Client: The target is an MmcQ/YjbR family DNA-binding protein from Acidobacteriota: MNIEQLRKYCLSFQGATEDIKWGADLCFSVGAKMFCVTGADGGGGMSFKCTPQKFDELIERQGIDPAAYVGRYKWVHISNQKAVTPKELKDLIAESYRLVFDKLPPNVKKSIS

The starting minibinder is: SNFFKKMKKLLEKLPKKGGKNSHLSTPMQMFIDEVKDDPDADEDEAMDEFMKMMEEFLKMMKDEQ

Predicted starting complex, target first:
């Protein structure tokens, strides 16, 4: 999944926005909270939030590790997309969006939905 | 509330160098957002962890020079 495909997919979620943060991170957010992050040049891998069960499964794969600093909140970092299929990657990103959306304040959820 | 404002202000004061070190600043913002949503978070422990992240970020910037 190339960076343009990723952008189109992440921005397809309701209320999703993109921003380049701190000079080089392409960040996809809902309600001002990130749900997917990658390098703006397509390098540096990809990070997103998981359910605890999916987190435990994914980090056993080569090329997937707990994300720096936020691994205890079940974020993973995928250094090599070959560790997942394109379909699996889309499903994981959709789950990250849902997890982040569900934690938004109720008034923010209403403004998006 | 003062706790999260302090963390955000510290993050905003970090050098905004495009490229090589940006990938560490983003996890620090993710951390702030996650701690804010965690009712069981200990604020003192969270600040200590955030300060370690900042120290690591500053070390990386020094090593690049």
């Amino acid at each position: 999944m190339n960076i343009e495909q990723l952008r189109k997919y992440c921005l397809s979620f309701q209320g999703a926005t993109e921003d380049i943060k701190w000079g080089a991170d392409l960040c996809f957010s809902v309600g001002a909270k990130m749900f997917c992050v990658t390098g703006a040049d397509g390098g540096g891998g990809m990070s997103f939030k998981c359910t605890p069960q999916k987190f435990d499964e994914l980090i056993e794969r080569q090329g997937i590790d707990p994300a720096a600093y936020v691994g205890r909140y079940k974020w993973v970092h995928i250094s090599n997309q070959k560790a997942v299929t394109p379909k699996e990657l889309k499903d994981l990103i959709a789950e990250s969006y849902r997890l982040v959306f569900d934690k938004l304040p109720p008034n923010v959820k209403k403004s998006i939905s | 509330s003062n706790f999260f404002k302090k963390m955000k202000k510290l993050l905003e004061k970090l050098p905004k160098k495009g490229g090589k070190n940006s990938h560490l600043s983003t996890p620090m913002q993710m951390f702030i957002d996650e701690v804010k949503d965690d009712p069981d978070a200990d604020e003192d422990e969270a600040m200590d962890e955030f300060m370690k992240m900042m120290e690591e970020f500053l070390k990386m910037m020094k090593d690049e020079q």

Consultant: Nothing here is measured; every structure and binding effect is a model's prediction.

Client: Should swapping the binder's Lys17→Tyr and Glu56→Asp make it bind worse?

Consultant: No, it should bind about the same, so the starting design remains the incumbent. Loop residue Lys17 only grazes the target's Trp22, and tyrosine finds no lasting contact. In helix 3, the shorter Asp56 loses packing against the target's Tyr69 but keeps the hydrogen bond.

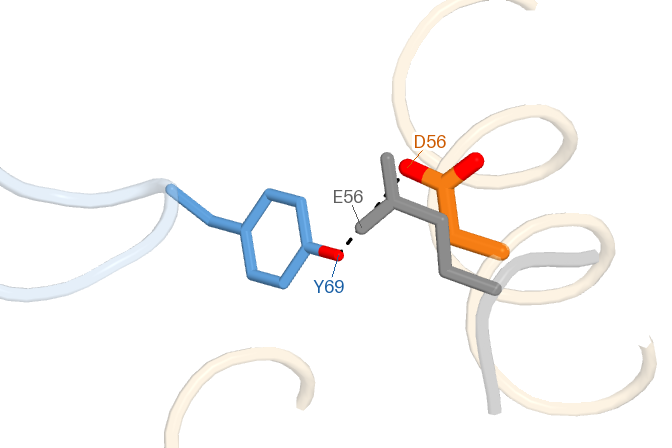
Glu56→Asp beside target Tyr69, with the old side chain gray, the new one orange and target residues blue. Throughout, dashed lines are the polar contacts of just the one model drawn; a bond that most other predictions lack is treated as absent in the text.

Client: Say we pair Ser22→Asn with Glu56→Asp. Gain, loss or no real change?

Consultant: No real change is predicted. Ser22, in helix 2, brushes the target's Trp22, Ala24 and Asp25, while asparagine brushes only Trp22. Asp56 again keeps its hydrogen bond, which may be all that position needs.

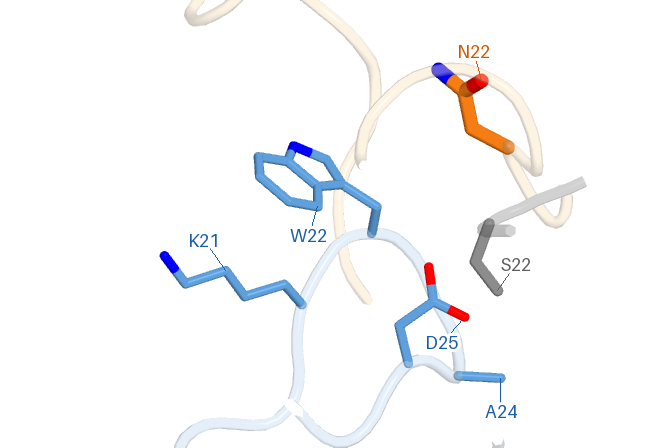
Ser22→Asn near target Lys21, Trp22, Ala24 and Asp25.

Client: Is Gly18→Asp an upgrade?

Consultant: More of a sidegrade, as modelled. Neither residue at this loop position keeps contact with the target.

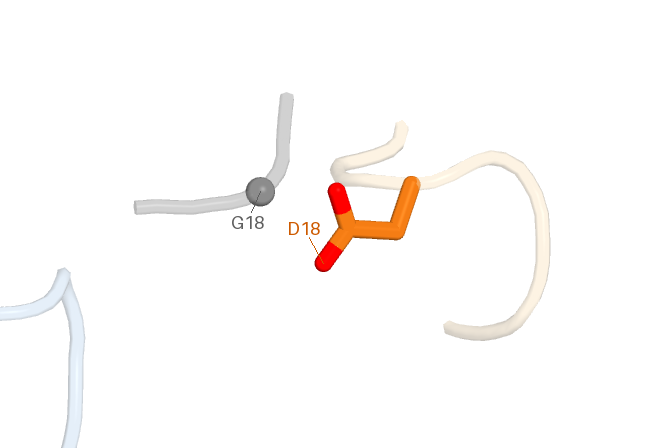
Gly18→Asp, with the old binder laid onto the new pose and no target residue close enough to draw.

Client: Is the variant with Ser22→Asn and Glu34→Leu a stronger binder?

Consultant: No, it is predicted weaker, with no reliable docked arrangement. Glu34, in helix 2, forms a salt bridge with the target's Lys49, hydrogen-bonds to Trp75 and lies against Tyr73. Leucine's side chain can make neither polar link. Since Asn22 is tolerated in round two, suspicion falls on Leu34.

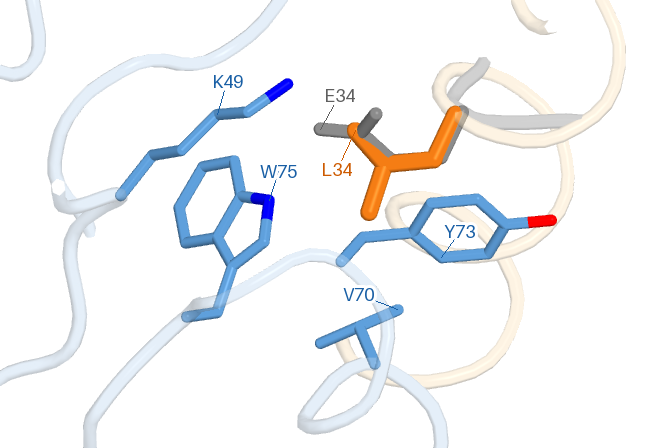
Glu34→Leu, laid onto the earlier design's pose, near target Lys49, Tyr73 and Trp75.

Client: Does Glu49→Ala make a weaker or stronger partner?

Consultant: Apparently neither, by prediction. The binder's Glu49, in helix 3, only skims the target's Arg72, so alanine gives up little by losing touch.

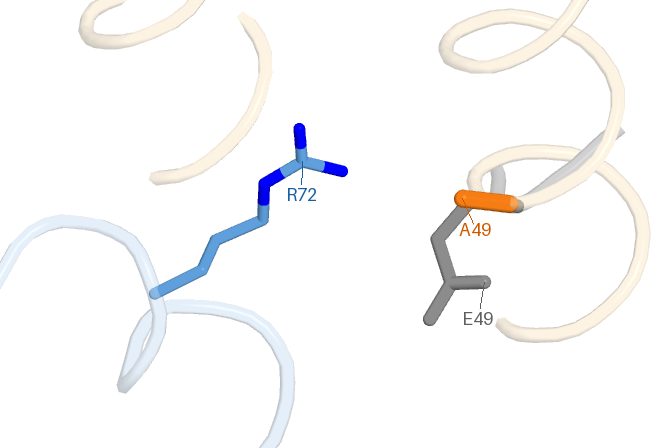
Glu49→Ala near target Arg72.

Client: How do you rate Pro27→Leu?

Consultant: Most likely beneficial for predicted binding, and it becomes the incumbent. Pro27 rests on the target's Tyr69. Leucine only brushes Ala68, Tyr69 and Val70, but the binder's Leu24 now settles against Tyr69, and Glu34 against Trp75. Removing proline may let helix 2 seat better.

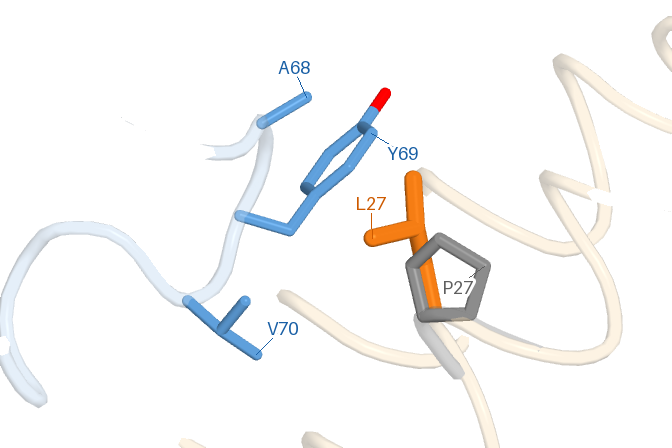
Pro27→Leu beside target Ala68, Tyr69 and Val70.

Client: Should Glu34→Pro with Asp37→Ser bind worse than the new incumbent?

Consultant: Yes, far worse in the prediction, which finds no convincing placement. The swaps remove the acids that pair with the target's Lys49 and Lys33, and proline may also distort helix 2. Their shares of the loss can't be separated.

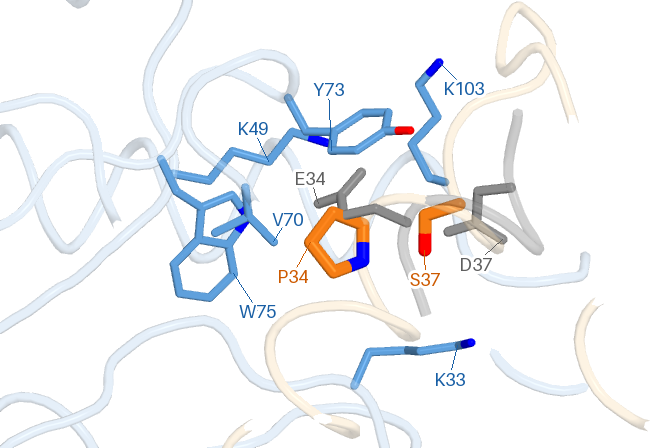
Glu34→Pro and Asp37→Ser near target Lys33, Lys49, Tyr73 and Trp75.

Client: Suppose we introduce His23→Arg and Glu49→Ile. Gain or loss?

Consultant: A predicted gain, and both join Leu27 in the incumbent. In helix 2, His23 hardly reaches the target's Asp25 and Ser47. The longer, positive arginine forms a salt bridge with Asp25 and hydrogen-bonds to Gly44's backbone. Ile49 has less contact with the target's Tyr69 than glutamate has, while the binder's Glu45 gains a salt bridge to Arg72. Arginine is a plausible driver, but isn't tested alone.

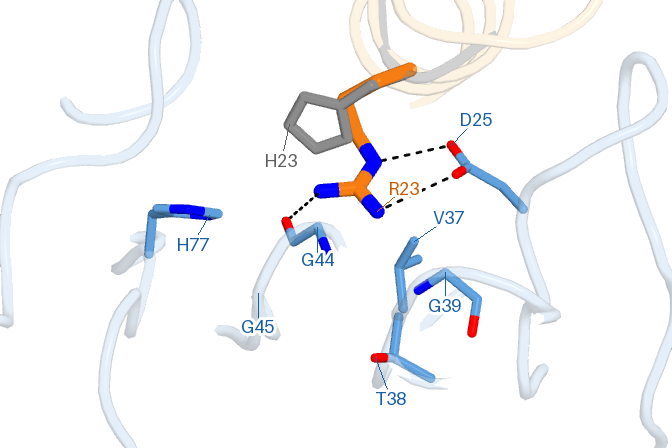
His23→Arg near target Asp25, Gly44 and Gly45.

Client: Is Ser25→Met with Met53→Phe an upgrade?

Consultant: No, a predicted downgrade. Position 25 in helix 2 still meets the target's Trp22, and position 53 in helix 3 still meets Tyr69. However, the binder's Leu11 and Lys16 lose their hold on Trp22. Extra bulk may displace them, though either swap could be responsible.

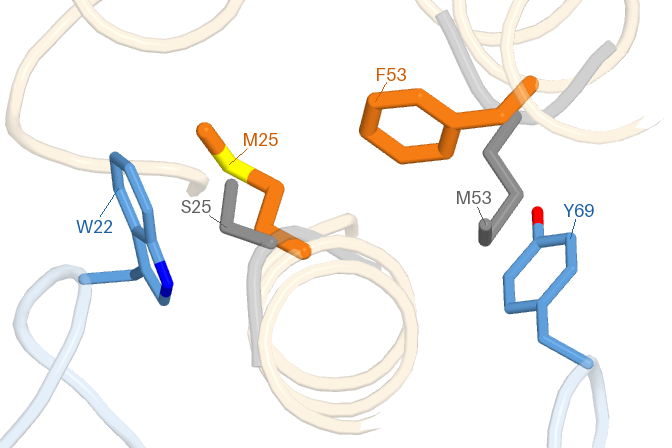
Met53→Phe and Ser25→Met beside target Tyr69 and Trp22.

Client: Do Glu34→Asn and Asp38→Ser make a stronger binder?

Consultant: No, a weaker one is expected. Asn34 hydrogen-bonds to the target's Lys49 and Trp75 but, being neutral, forfeits the salt bridge. In the loop after helix 2, Ser38 loses aspartate's hydrogen bond and most of its contact with the target's Tyr73. Either loss could matter.

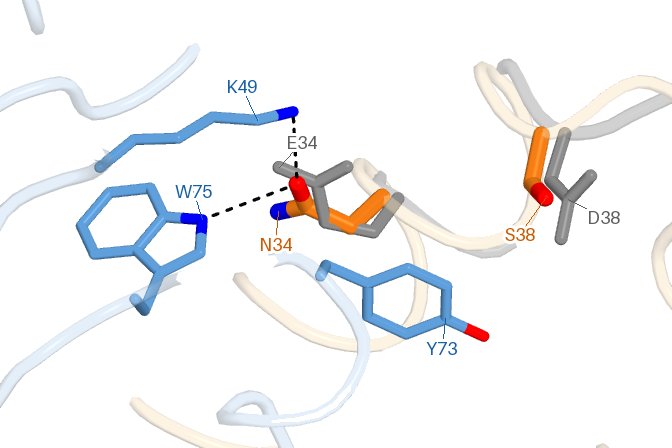
Glu34→Asn and Asp38→Ser near target Lys49, Tyr73 and Trp75.

Client: Is the Ser25→Asp, Glu34→Arg variant a weaker or stronger partner?

Consultant: Much weaker, the prediction suggests, and its position on the target becomes uncertain. Arginine puts positive charge where glutamate pairs with the target's Lys49, while aspartate brings charge beside the target's Trp22 ring. Both could be unfavorable.

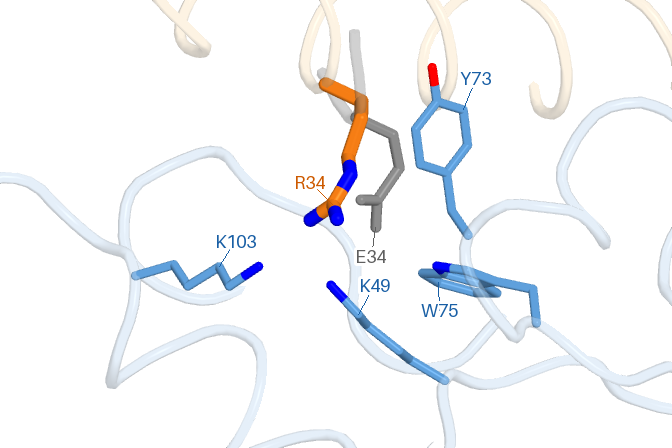
Glu34→Arg near target Lys49, Tyr73, Trp75 and Lys103.

Client: Rate Ser25→Ala on its own.

Consultant: Most likely neutral for modelled binding, so serine stays. Alanine lies against the target's Trp22 as serine does, suggesting the hydroxyl is dispensable.

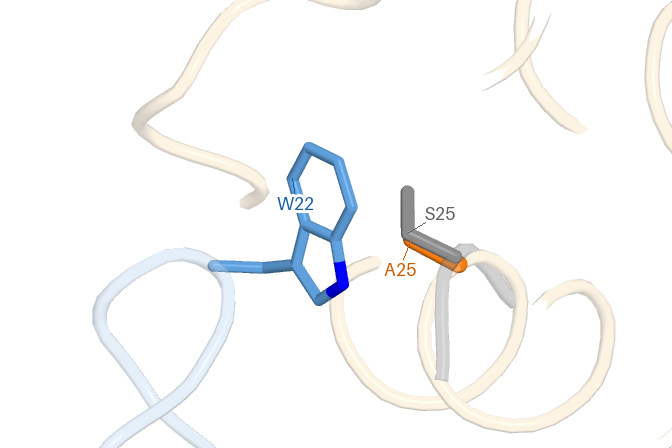
Ser25→Ala against target Trp22.

Client: Should Ser22→Asn with Thr26→Asn bind worse than the incumbent?

Consultant: Yes, it should. In this incumbent, Ser22 hydrogen-bonds to the target's backbone at Lys21, Trp22, Ala24 and Asp25; asparagine keeps only the Trp22 bond, so its earlier tolerance may no longer apply. Along helix 2, Asn26 preserves threonine's hydrogen bond to the target's Asp25 but loses the nonpolar contacts with Met34 and Val37.

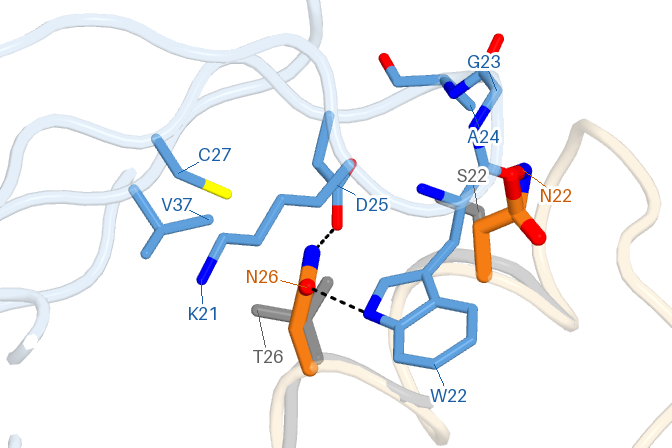
Ser22→Asn and Thr26→Asn near target Lys21, Trp22, Ala24, Asp25 and Val37.

Client: Say we make Phe3→Met and Met30→Ile. Gain, loss or neither?

Consultant: A computed gain, and both enter the incumbent. Position 3, in helix 1, has no stable target contact either way. In helix 2, Ile30 keeps methionine's contacts with the target's Met34, Val70 and Trp75 but drops Val37, while the binder's Leu27 closes onto Ala68. The more rigid isoleucine may suit this hydrophobic patch, though the contacts don't establish which swap helps.

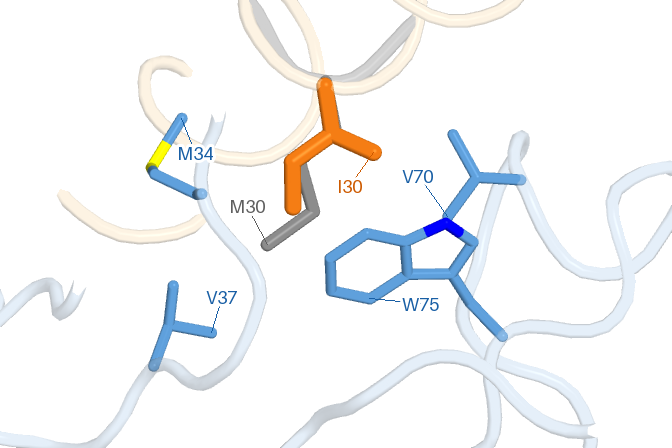
Met30→Ile among target Met34, Val37, Val70 and Trp75.

Client: Is Ser25→Ala with Lys36→Ala an upgrade?

Consultant: No, a predicted sidegrade. Ala25 again sits against the target's Trp22, and position 36 in helix 2 doesn't engage the target with either side chain.

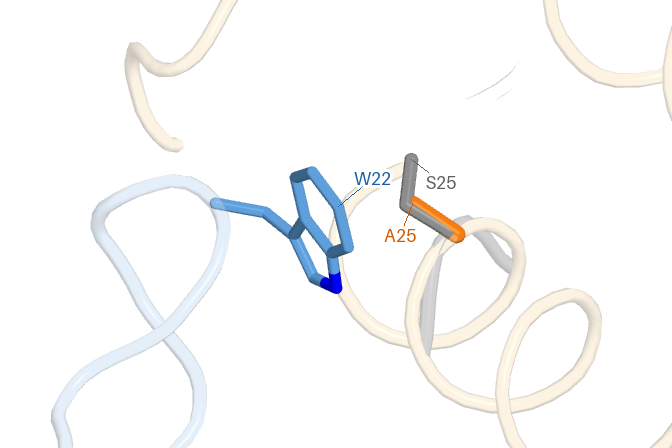
Ser25→Ala beside target Trp22.

Client: Is the Pro15→Val, Gly19→Pro variant a stronger binder?

Consultant: No, it is modelled as weaker. Val15 gains contact with the target's Trp22, but Pro19 loses glycine's faint touch on Ala24. The binder's Lys16 also leaves Trp22, and Ser22 loses hydrogen bonds to the target's backbone. Relocating a proline may reshape this binder loop unfavorably.

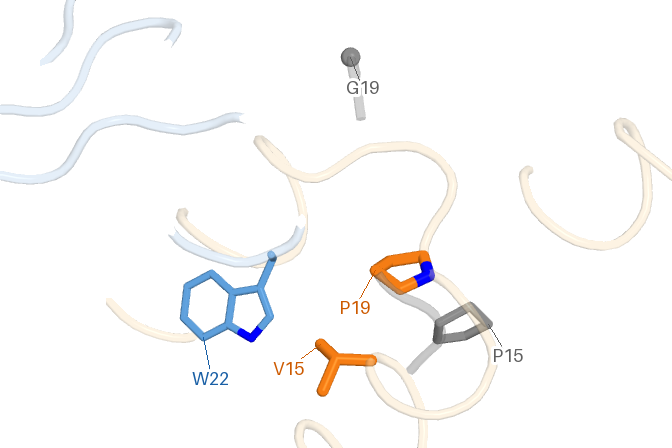
Pro15→Val and Gly19→Pro near target Trp22.

Client: Do Lys17→Leu and Asp33→Thr give a weaker or stronger partner?

Consultant: Apparently neither in the predictions, so the incumbent stands. Leu17, like lysine, only grazes the target's Trp22. In helix 2, Thr33 sits against the target's Lys33, which aspartate merely brushes, but the binder's Asp37 loses contact with Lys103.

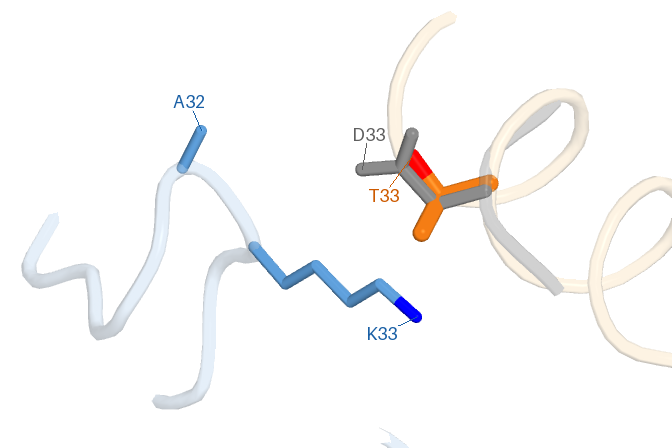
Asp33→Thr beside target Ala32 and Lys33.

Client: Which design is best overall?

Consultant: The one carrying Phe3→Met, His23→Arg, Pro27→Leu, Met30→Ile and Glu49→Ile. It is predicted to bind far better than the start, with a confidently modelled interface: SNMFKKMKKLLEKLPKKGGKNSRLSTLMQIFIDEVKDDPDADEDEAMDIFMKMMEEFLKMMKDEQ

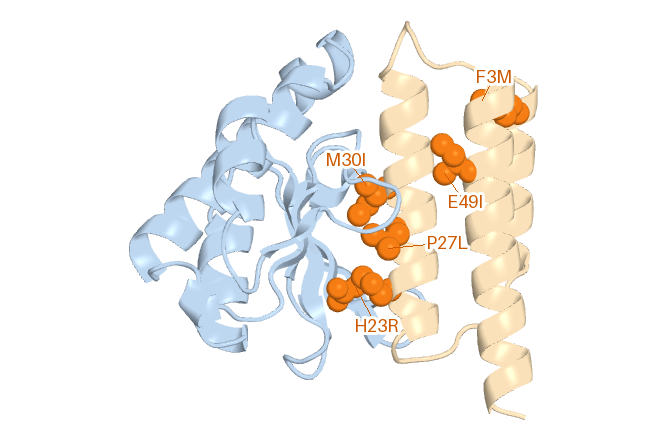
The final complex, with the target pale blue, the binder pale orange and changed side chains as orange spheres.

Client: What does this target want from a binder?

Consultant: The predictions favor an interface carried by helix 2, with a hydrophobic center and polar anchors on either side. Ile30 covers the target's Met34, Val70 and Trp75, flanked by Leu24, Leu27 and Phe31 along the target's loop from Ala68 to Tyr73. Thr26 supplies both nonpolar packing and a hydrogen bond.

On one side, they favor a small hydrogen-bonding serine at binder position 22, arginine at 23 for the target's Asp25, and serine or alanine at 25 against Trp22. On the other, they favor acids: Glu34 for the target's Lys49 and Trp75, Asp37 for Lys33, and Asp38 for Tyr73. From helix 3, Met53 and an acid at 56 meet the target's Tyr69, and Glu45 pairs with Arg72.

Above all, the predictions argue against replacing Glu34: every variant that does so fares worse, though each carries a second swap. They also discourage proline at 27, moving the loop's proline from 15 to 19, and adding bulk at 25 and 53 together.